Mutations in a nanobody designed against bacterioferritin

Target, bacterioferritin from Bacillales: MDAKQALIDGLNEDLAYELSAINQYIYNAAVVSGLARLTLRNLFAKEAQDEMGHAQYLAEKIAALGGEPVVQPKPFSHSRNVKEMLEATIQAEIDTIDRYTERLEQADAVQDIELKTRLEDIIADETKHKEEMLRLLEDPRL

Starting nanobody (the binder), numbered sequentially like the target: QVQLVESGGGLVQAGGSLRLSCAASGSILSSSSSGWYRQAPGKQRELVAAIGRRGSTHYADSVKGRFTLSRDNAKNTVYLQMNSLKPEDTAVYYCNVFNGENYWGQGTQVTVSS

Predicted structure:
Amino acid sequence: MDAKQALIDGLNEDLAYELSAINQYIYNAAVVSGLARLTLRNLFAKEAQDEMGHAQYLAEKIAALGGEPVVQPKPFSHSRNVKEMLEATIQAEIDTIDRYTERLEQADAVQDIELKTRLEDIIADETKHKEEMLRLLEDPRL
Amino acid sequence: QVQLVESGGGLVQAGGSLRLSCAASGSILSSSSSGWYRQAPGKQRELVAAIGRRGSTHYADSVKGRFTLSRDNAKNTVYLQMNSLKPEDTAVYYCNVFNGENYWGQGTQVTVSS
Repeated sequence: MDAKQALIDGLNEDLAYELSAINQYIYNAAVVSGLARLTLRNLFAKEAQDEMGHAQYLAEKIAALGGEPVVQPKPFSHSRNVKEMLEATIQAEIDTIDRYTERLEQADAVQDIELKTRLEDIIADETKHKEEMLRLLEDPRL
Repeated sequence: QVQLVESGGGLVQAGGSLRLSCAASGSILSSSSSGWYRQAPGKQRELVAAIGRRGSTHYADSVKGRFTLSRDNAKNTVYLQMNSLKPEDTAVYYCNVFNGENYWGQGTQVTVSS
């Protein structure tokens, strides 16, 4: 498999996970309840919008590279328990940061500077989101 | 279908060490994040440590500097090295693997005596 095809395959894996994250955040925003809803509903809704932007970018980039963007999201688990929502989000963000770090190396291998720059921005945003979720998880009331 | 098997739990004196292992079926760890959670009697489950597919890590504040999470993709196994154990570390420890779906092991008991 050449470097360009490996990049396309990796971007499609990333796209499948972005589509899954959109659905997960929509679900979480809809079902989060209790006092946690006052703060977390809008957080989850905003995260869904951010992931939609990532998915749009990835799909367009895959097509521009001559690939076929995937249409099926990665299957995911879901929960109505707020603590489980936050735990799953943290696990997803840790995985996402590592996937995009590998993608960044692949983008560099084909000398795609625009993609490299965009991936660095996404990694920075996901790292900040992970750190915020970890701080929320410290709330003993959850 | 993913199977996770924890091992390495047991009874240890305060200040001691244990190494937990979580063996996953297949080669799922190279494409997943994973981690360890624990649940003490009468408490909710809490995240202890997590590791991404490329080795990025997070540790709960209560275990930072004492616990080290690592992974061996060739053996499809995640390890939790627990040093300087305290009685409050007593819990059932559960392995978790995430690839969009969440998979859980059966748990292994860790008991730290004073």

The structures and binding outcomes here are all computed predictions, with no experimental measurements behind them.

Round 1. The mutation G52->V replaced a CDR2 glycine that only grazed the target's I94 and D98. It was flagged for a large predicted loss of affinity, and the starting design was kept. The variant could not be placed reliably on the target. Glycine has no side chain and permits unusual backbone angles, so valine may have crowded the interface or strained the loop.

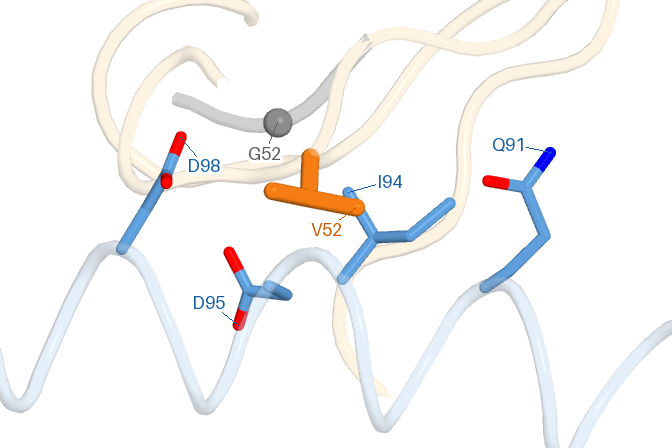
G52->V overlaid on the earlier pose near the target's Q91, I94, D95 and D98, with the old side chain gray, the new one orange and target residues blue. Here and below, any dashes link polar atoms that lie close in one sampled model; only those that persist from model to model count as bonds in the text.

Round 2. In CDR1, S32->G removed a side chain that lightly brushed the target's D95. The predicted binding verdict was neutral, and the mutation was not retained. Glycine kept the same faint contact. Elsewhere, the binder's Y37 and L47 gained contacts with the target's Q91 and E87, respectively, while its S33 lost touch with D95. The serine at position 32 apparently contributed little.

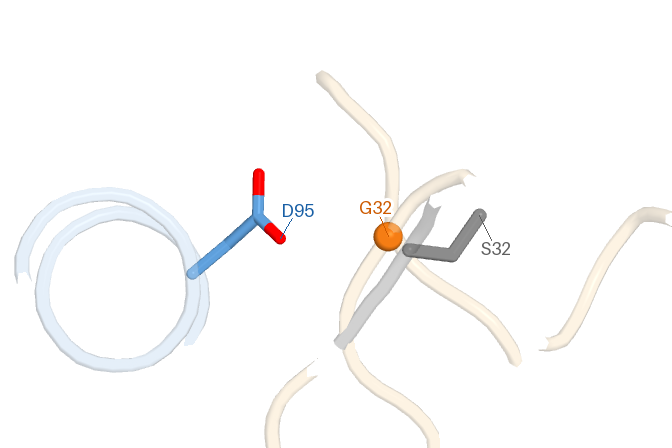
S32->G beside the target's D95.

Round 3. S34->A took the hydroxyl from a CDR1 serine that scarcely reached the target's Q91. Predicted binding improved, and this variant became the best design so far. Alanine made no lasting target contact, and the binder's S33 lost a hydrogen bond to the backbone of Q91. The contacts did not explain the gain, although alanine may have suited the nanobody's own fold better.

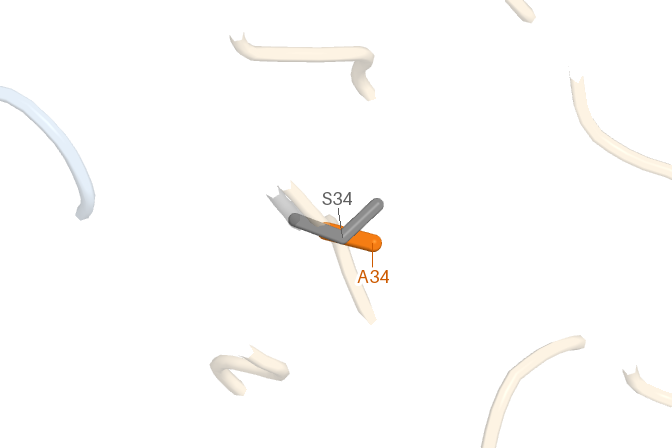
S34->A, with no target residue close enough to be drawn.

Round 4. G52->K put a long, positively charged side chain on the glycine bordering the target's I94 and D98. The flag was for a steep drop in predicted affinity, and the mutation was discarded. No dependable binding arrangement emerged. Lysine might in principle have paired with D98, but room or backbone freedom seemed to matter more than charge.

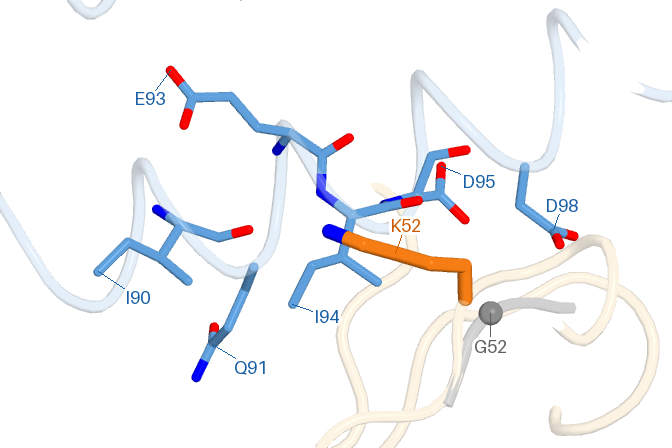
G52->K overlaid on the earlier pose near the target's Q91, I94, D95 and D98.

Round 5. R53->N shortened a CDR2 arginine that formed salt bridges with the target's E13 and D95 and hydrogen-bonded to Y17. It also bonded to D98 through the backbone and lay against the target's like-charged R99. The computed verdict was strongly unfavorable, so arginine stayed. The variant's position on the target was uncertain, probably because asparagine had neither the reach nor the charge to link the acidic residues.

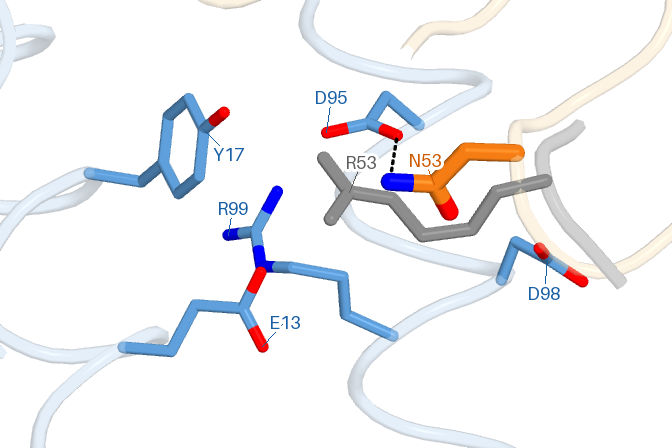
R53->N among the target's E13, Y17, D95, D98 and R99.

Round 6. In CDR3, N96->H replaced an asparagine that hydrogen-bonded to the target's Q91. Predicted binding deteriorated relative to the best design so far, which was kept. Histidine rested against Q91 without the hydrogen bond, and the binder's Q44 lost contact with the target's K83. A new bond from the binder's N102 to the target's S77 evidently did not compensate. The ring probably fitted beside Q91 less well than the small amide.

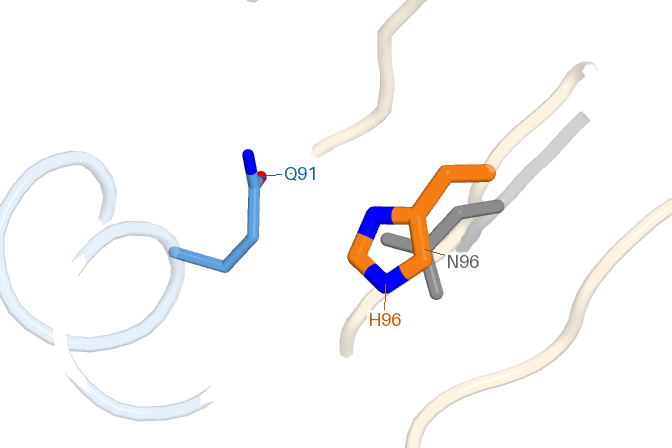
N96->H next to the target's Q91.

Round 7. N102->Y changed a CDR3 residue whose only contact was a backbone hydrogen bond with the target's S77. It was flagged for a predicted affinity gain and carried forward alongside S34->A. Tyrosine preserved that bond, lay against the target's S77, A88 and Q91, and hydrogen-bonded to the backbone of A88. The framework contacts also shifted: the binder's R45 lost a salt bridge with the target's E87, while L47 engaged E87 and Q44 bonded to the target's N81. The gain plausibly came from a ring that covered more surface while its hydroxyl found a partner.

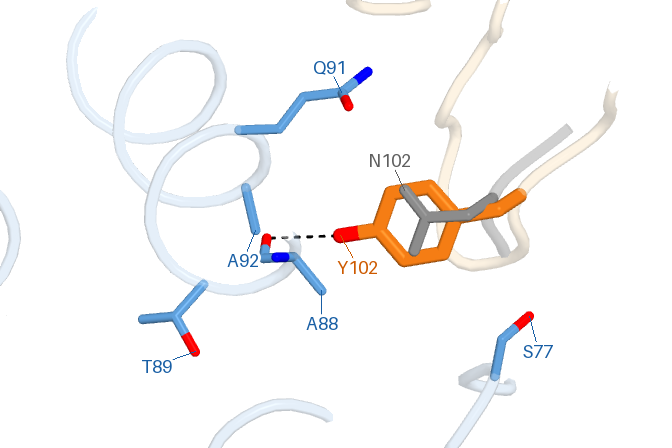
N102->Y with the target's S77, A88, T89, Q91 and A92.

Round 8. G100->V added a branched side chain where CDR3 skimmed the target's Y17 and its loop from K74 to S77. The predicted verdict was sharply unfavorable, and the variant was set aside. Valine touched K74 and P75, but the binder's F98 lost contact with Y17 and its E101 with P75. Branching so near the backbone may have displaced these neighbors without reaching far enough to compensate.

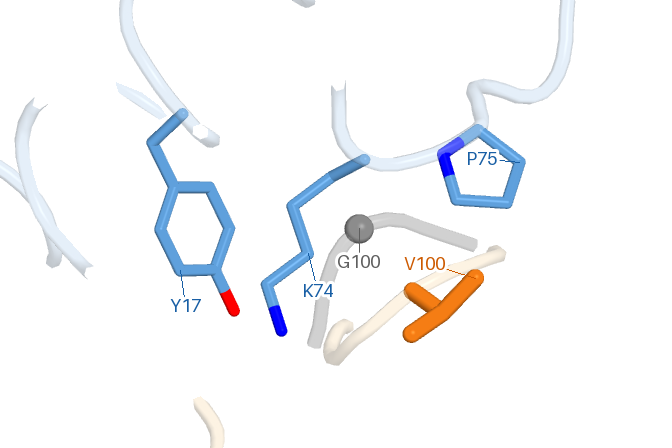
G100->V near the target's Y17, K74 and P75.

Round 9. G52->S and R54->I were made together in CDR2. The glycine lay just within reach of the target's I94, D95 and D98. The arginine rested on the target's D98 and E102, with a backbone hydrogen bond to D98 and a salt bridge to E105. Predicted binding fell far below the best design so far, and neither mutation was kept. The complex could not be modelled with confidence. Crowding at position 52 or loss of charge at 54 could each have been responsible.

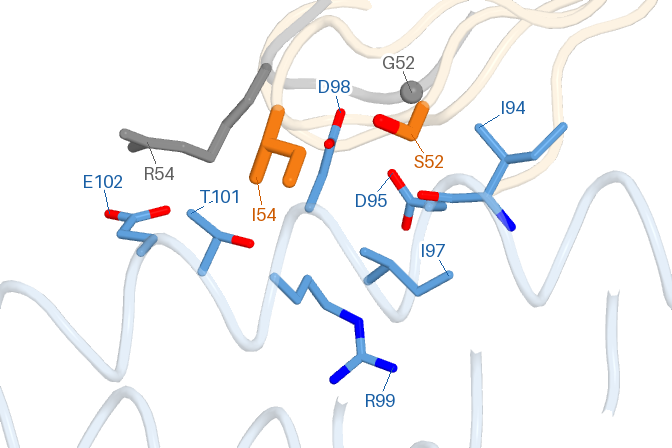
G52->S and R54->I overlaid on the earlier pose near the target's I94, D95, D98 and E102.

Round 10. G52->K was tried again, now in the binder carrying Y102, where the glycine grazed the target's I94, D95 and D98. It drew a flag for a large predicted affinity loss and was dropped. Again no reliable placement was found, suggesting that the improvement in CDR3 could not offset a poor fit in CDR2.

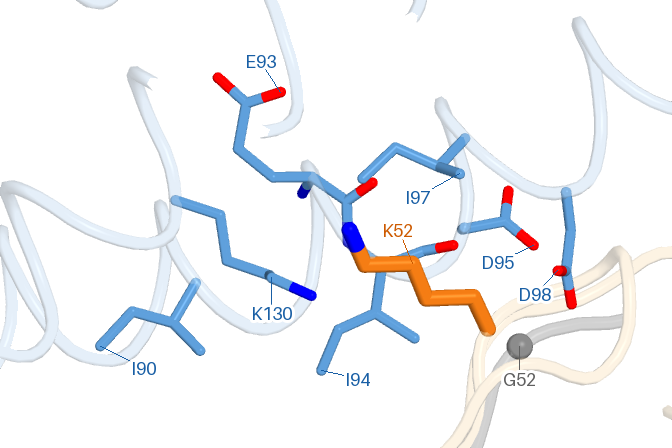
G52->K overlaid on the earlier pose near the target's I94, D95, D98 and K130.

Round 11. G100->F and E101->M made CDR3 more hydrophobic. The glycine had lightly touched the target's Y17 and K74 to S77, and the glutamate had leaned on P75. The computed binding verdict on the pair was unfavorable, and both were rejected. Phenylalanine reached the target's Y17, S20, A21, F76 and A92, with a backbone hydrogen bond to S77, while methionine covered P75 and F76. However, the binder's F98 and N99 lost their contacts with Y17. The added packing may not have repaid that loss, though the mutations' separate effects remained unknown.

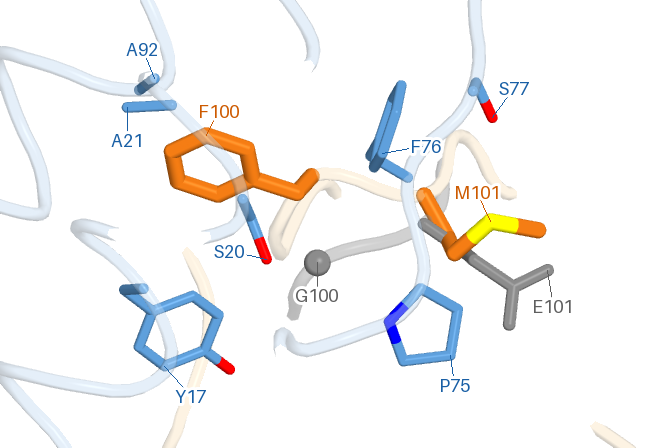
G100->F and E101->M with the target's Y17, S20, A21, P75, F76, S77 and A92.

Round 12. N96->Y placed a large aromatic residue where the binder's asparagine hydrogen-bonded to the target's Q91. Predicted binding deteriorated greatly, leaving the best design so far unchanged. Tyrosine both touched Q91 and bonded to it. Despite some new contacts elsewhere, the binder's Y37 lost its own bond to Q91, and its S33 and Q44 lost the target's D95 and N81, respectively. Taken with histidine, this suggested that bulk here disturbed the surrounding fit even when a hydrogen bond survived.

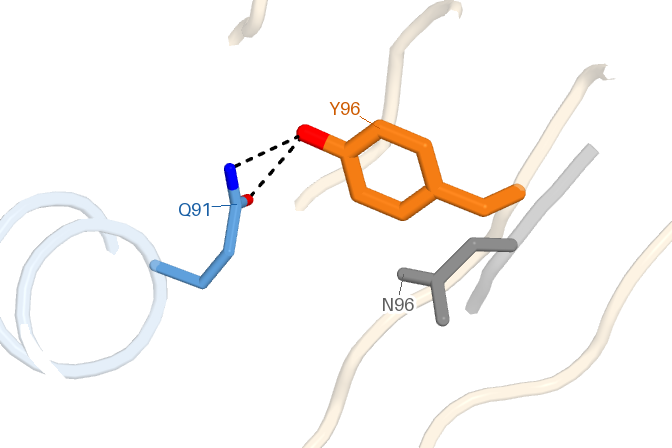
N96->Y beside the target's Q91.

Round 13. S33->K and N96->H replaced a CDR1 serine resting on the target's D95 and the asparagine bonded to its Q91. The pair was flagged for a severe loss of predicted affinity and was not adopted. No credible bound arrangement was obtained. Histidine had already been unfavorable in an earlier design, and lysine may have added crowding against the same helix, but its effect was not isolated.

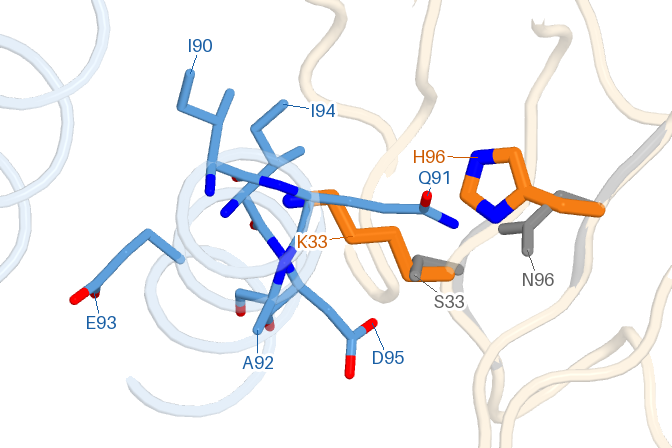
S33->K and N96->H overlaid on the earlier pose near the target's Q91, I94 and D95.

Round 14. G52->F offered an aromatic ring in place of the glycine's faint contacts with the target's I94, D95 and D98. The predicted verdict was strongly unfavorable, and glycine was retained. The binder again had no well-defined position. Although phenylalanine could have complemented I94 chemically, the site apparently accommodated it no better than valine or lysine.

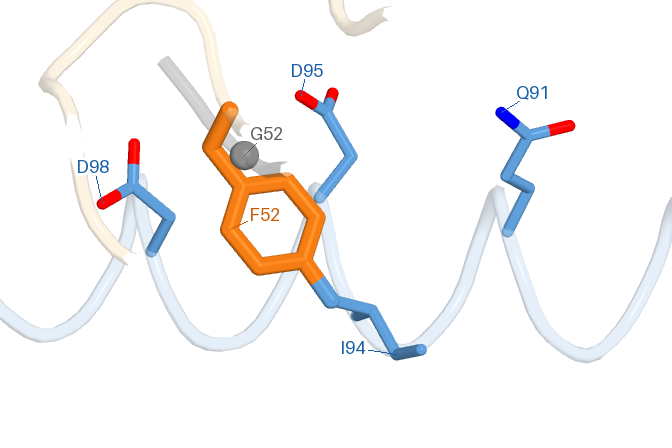
G52->F near the target's Q91, I94, D95 and D98.

Round 15. G52->N and R54->H introduced polar replacements for that same glycine and for the arginine that contacted the target's D98 and E102 and paired with E105. Predicted binding fell well short of the best design so far, so both mutations were discarded. The docking was uncertain. Histidine, shorter and mostly uncharged, was unlikely to sustain the salt bridge, but the change at position 52 alone might have accounted for the result.

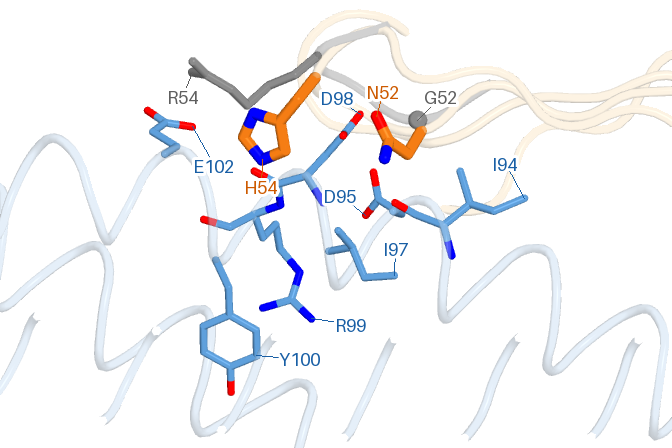
G52->N and R54->H overlaid on the earlier pose near the target's I94, D95, D98 and E102.

Round 16. N99->D and G100->R placed opposite charges side by side in CDR3. The asparagine had made a backbone hydrogen bond with the target's Y17, and the glycine had skimmed Y17 and K74 to S77. The flag was for a predicted affinity gain, and both mutations joined the best design so far. Aspartate hydrogen-bonded to Y17 and formed a salt bridge with K74. Arginine lay along the target's Y17, S20, A21, K74 and F76, hydrogen-bonded to S20 and made a backbone-to-backbone bond with S77. The pair probably succeeded by combining broad packing with matched polar partners, though the credit could not be divided.

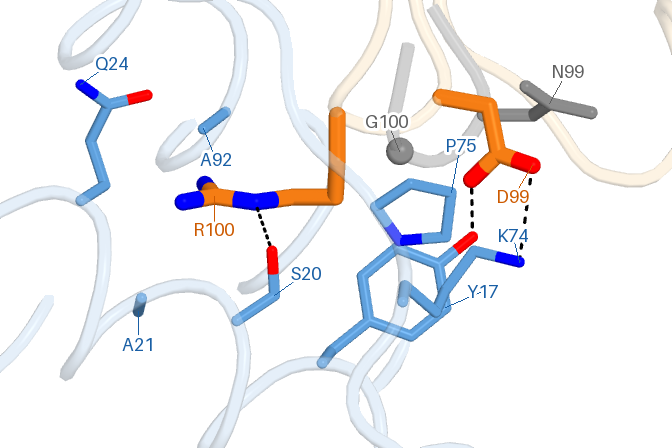
N99->D and G100->R with the target's Y17, S20, A21, Q24, K74 and P75.

Round 17. R100->D shortened and reversed the charge of the residue spanning the target's Y17, S20, A21, K74, F76 and S77. The computed binding verdict was heavily unfavorable, and arginine stayed. Aspartate kept only a salt bridge with K74. The binder's R53 also lost its bond to Y17, and its F98 traded the target's Q91 and A92 for Y17. Charge pairing seemed a poor substitute for arginine's reach, especially with the binder's D99 already serving K74.

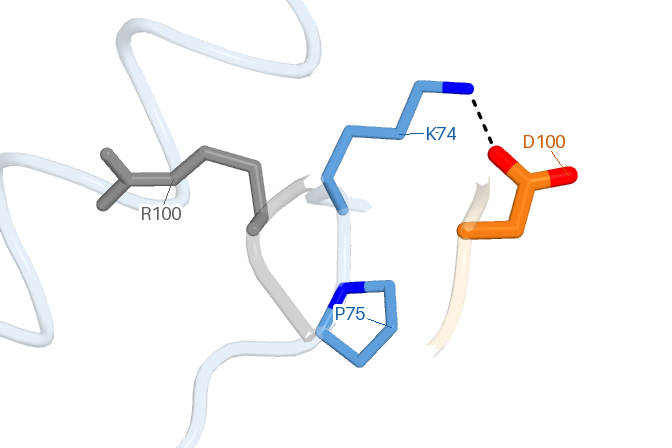
R100->D near the target's K74 and P75, with the old binder overlaid on the new pose.

Round 18. D99->H replaced the binder's aspartate that hydrogen-bonded to the target's Y17 and paired with K74. Predicted binding deteriorated sharply against the best design so far, and the mutation was rejected. The variant could not be positioned with confidence. Histidine lacked the negative charge and was bulkier than aspartate or the original asparagine, either of which differences may have upset the loop.

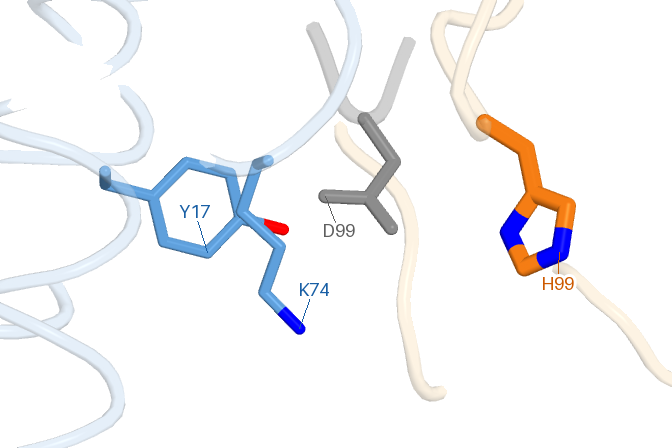
D99->H beside the target's Y17 and K74.

The best design overall came from round 16 and carried S34->A, N99->D, G100->R and N102->Y. It was predicted to bind far better than the starting nanobody, with a confidently modelled interface.

Final sequence: QVQLVESGGGLVQAGGSLRLSCAASGSILSSSSAGWYRQAPGKQRELVAAIGRRGSTHYADSVKGRFTLSRDNAKNTVYLQMNSLKPEDTAVYYCNVFDREYYWGQGTQVTVSS

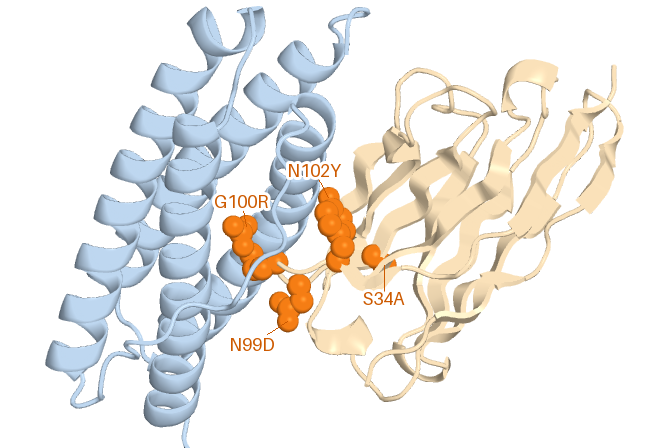
The whole final complex, with the target pale blue, the binder pale orange and the side chains that differ from the start shown as orange spheres.

Against the target's acidic face, the predictions favored a closely fitting, positively charged CDR2. The binder's R53 reached the target's E13 and D95, its R54 paired with E105, and its residues 53 to 56 held D98 through hydrogen bonds. The evidence for arginine was direct at position 53, whereas 54 was changed only together with 52. Every variant lacking G52 fared far worse.

Around the target's Q91, the predictions favored compact residues: the binder's N96 as a hydrogen-bonding partner, S33 alongside it, and A34 out of steady contact. In CDR3 they favored a small acid at 99 for the target's Y17 and K74, a long, polar-tipped arginine at 100 between S20 and F76, and tyrosine at 102 against A88. The changes to avoid were any side chain at binder position 52, a short neutral residue at 53, rings at 96 or 99, and short branched or acidic residues at 100.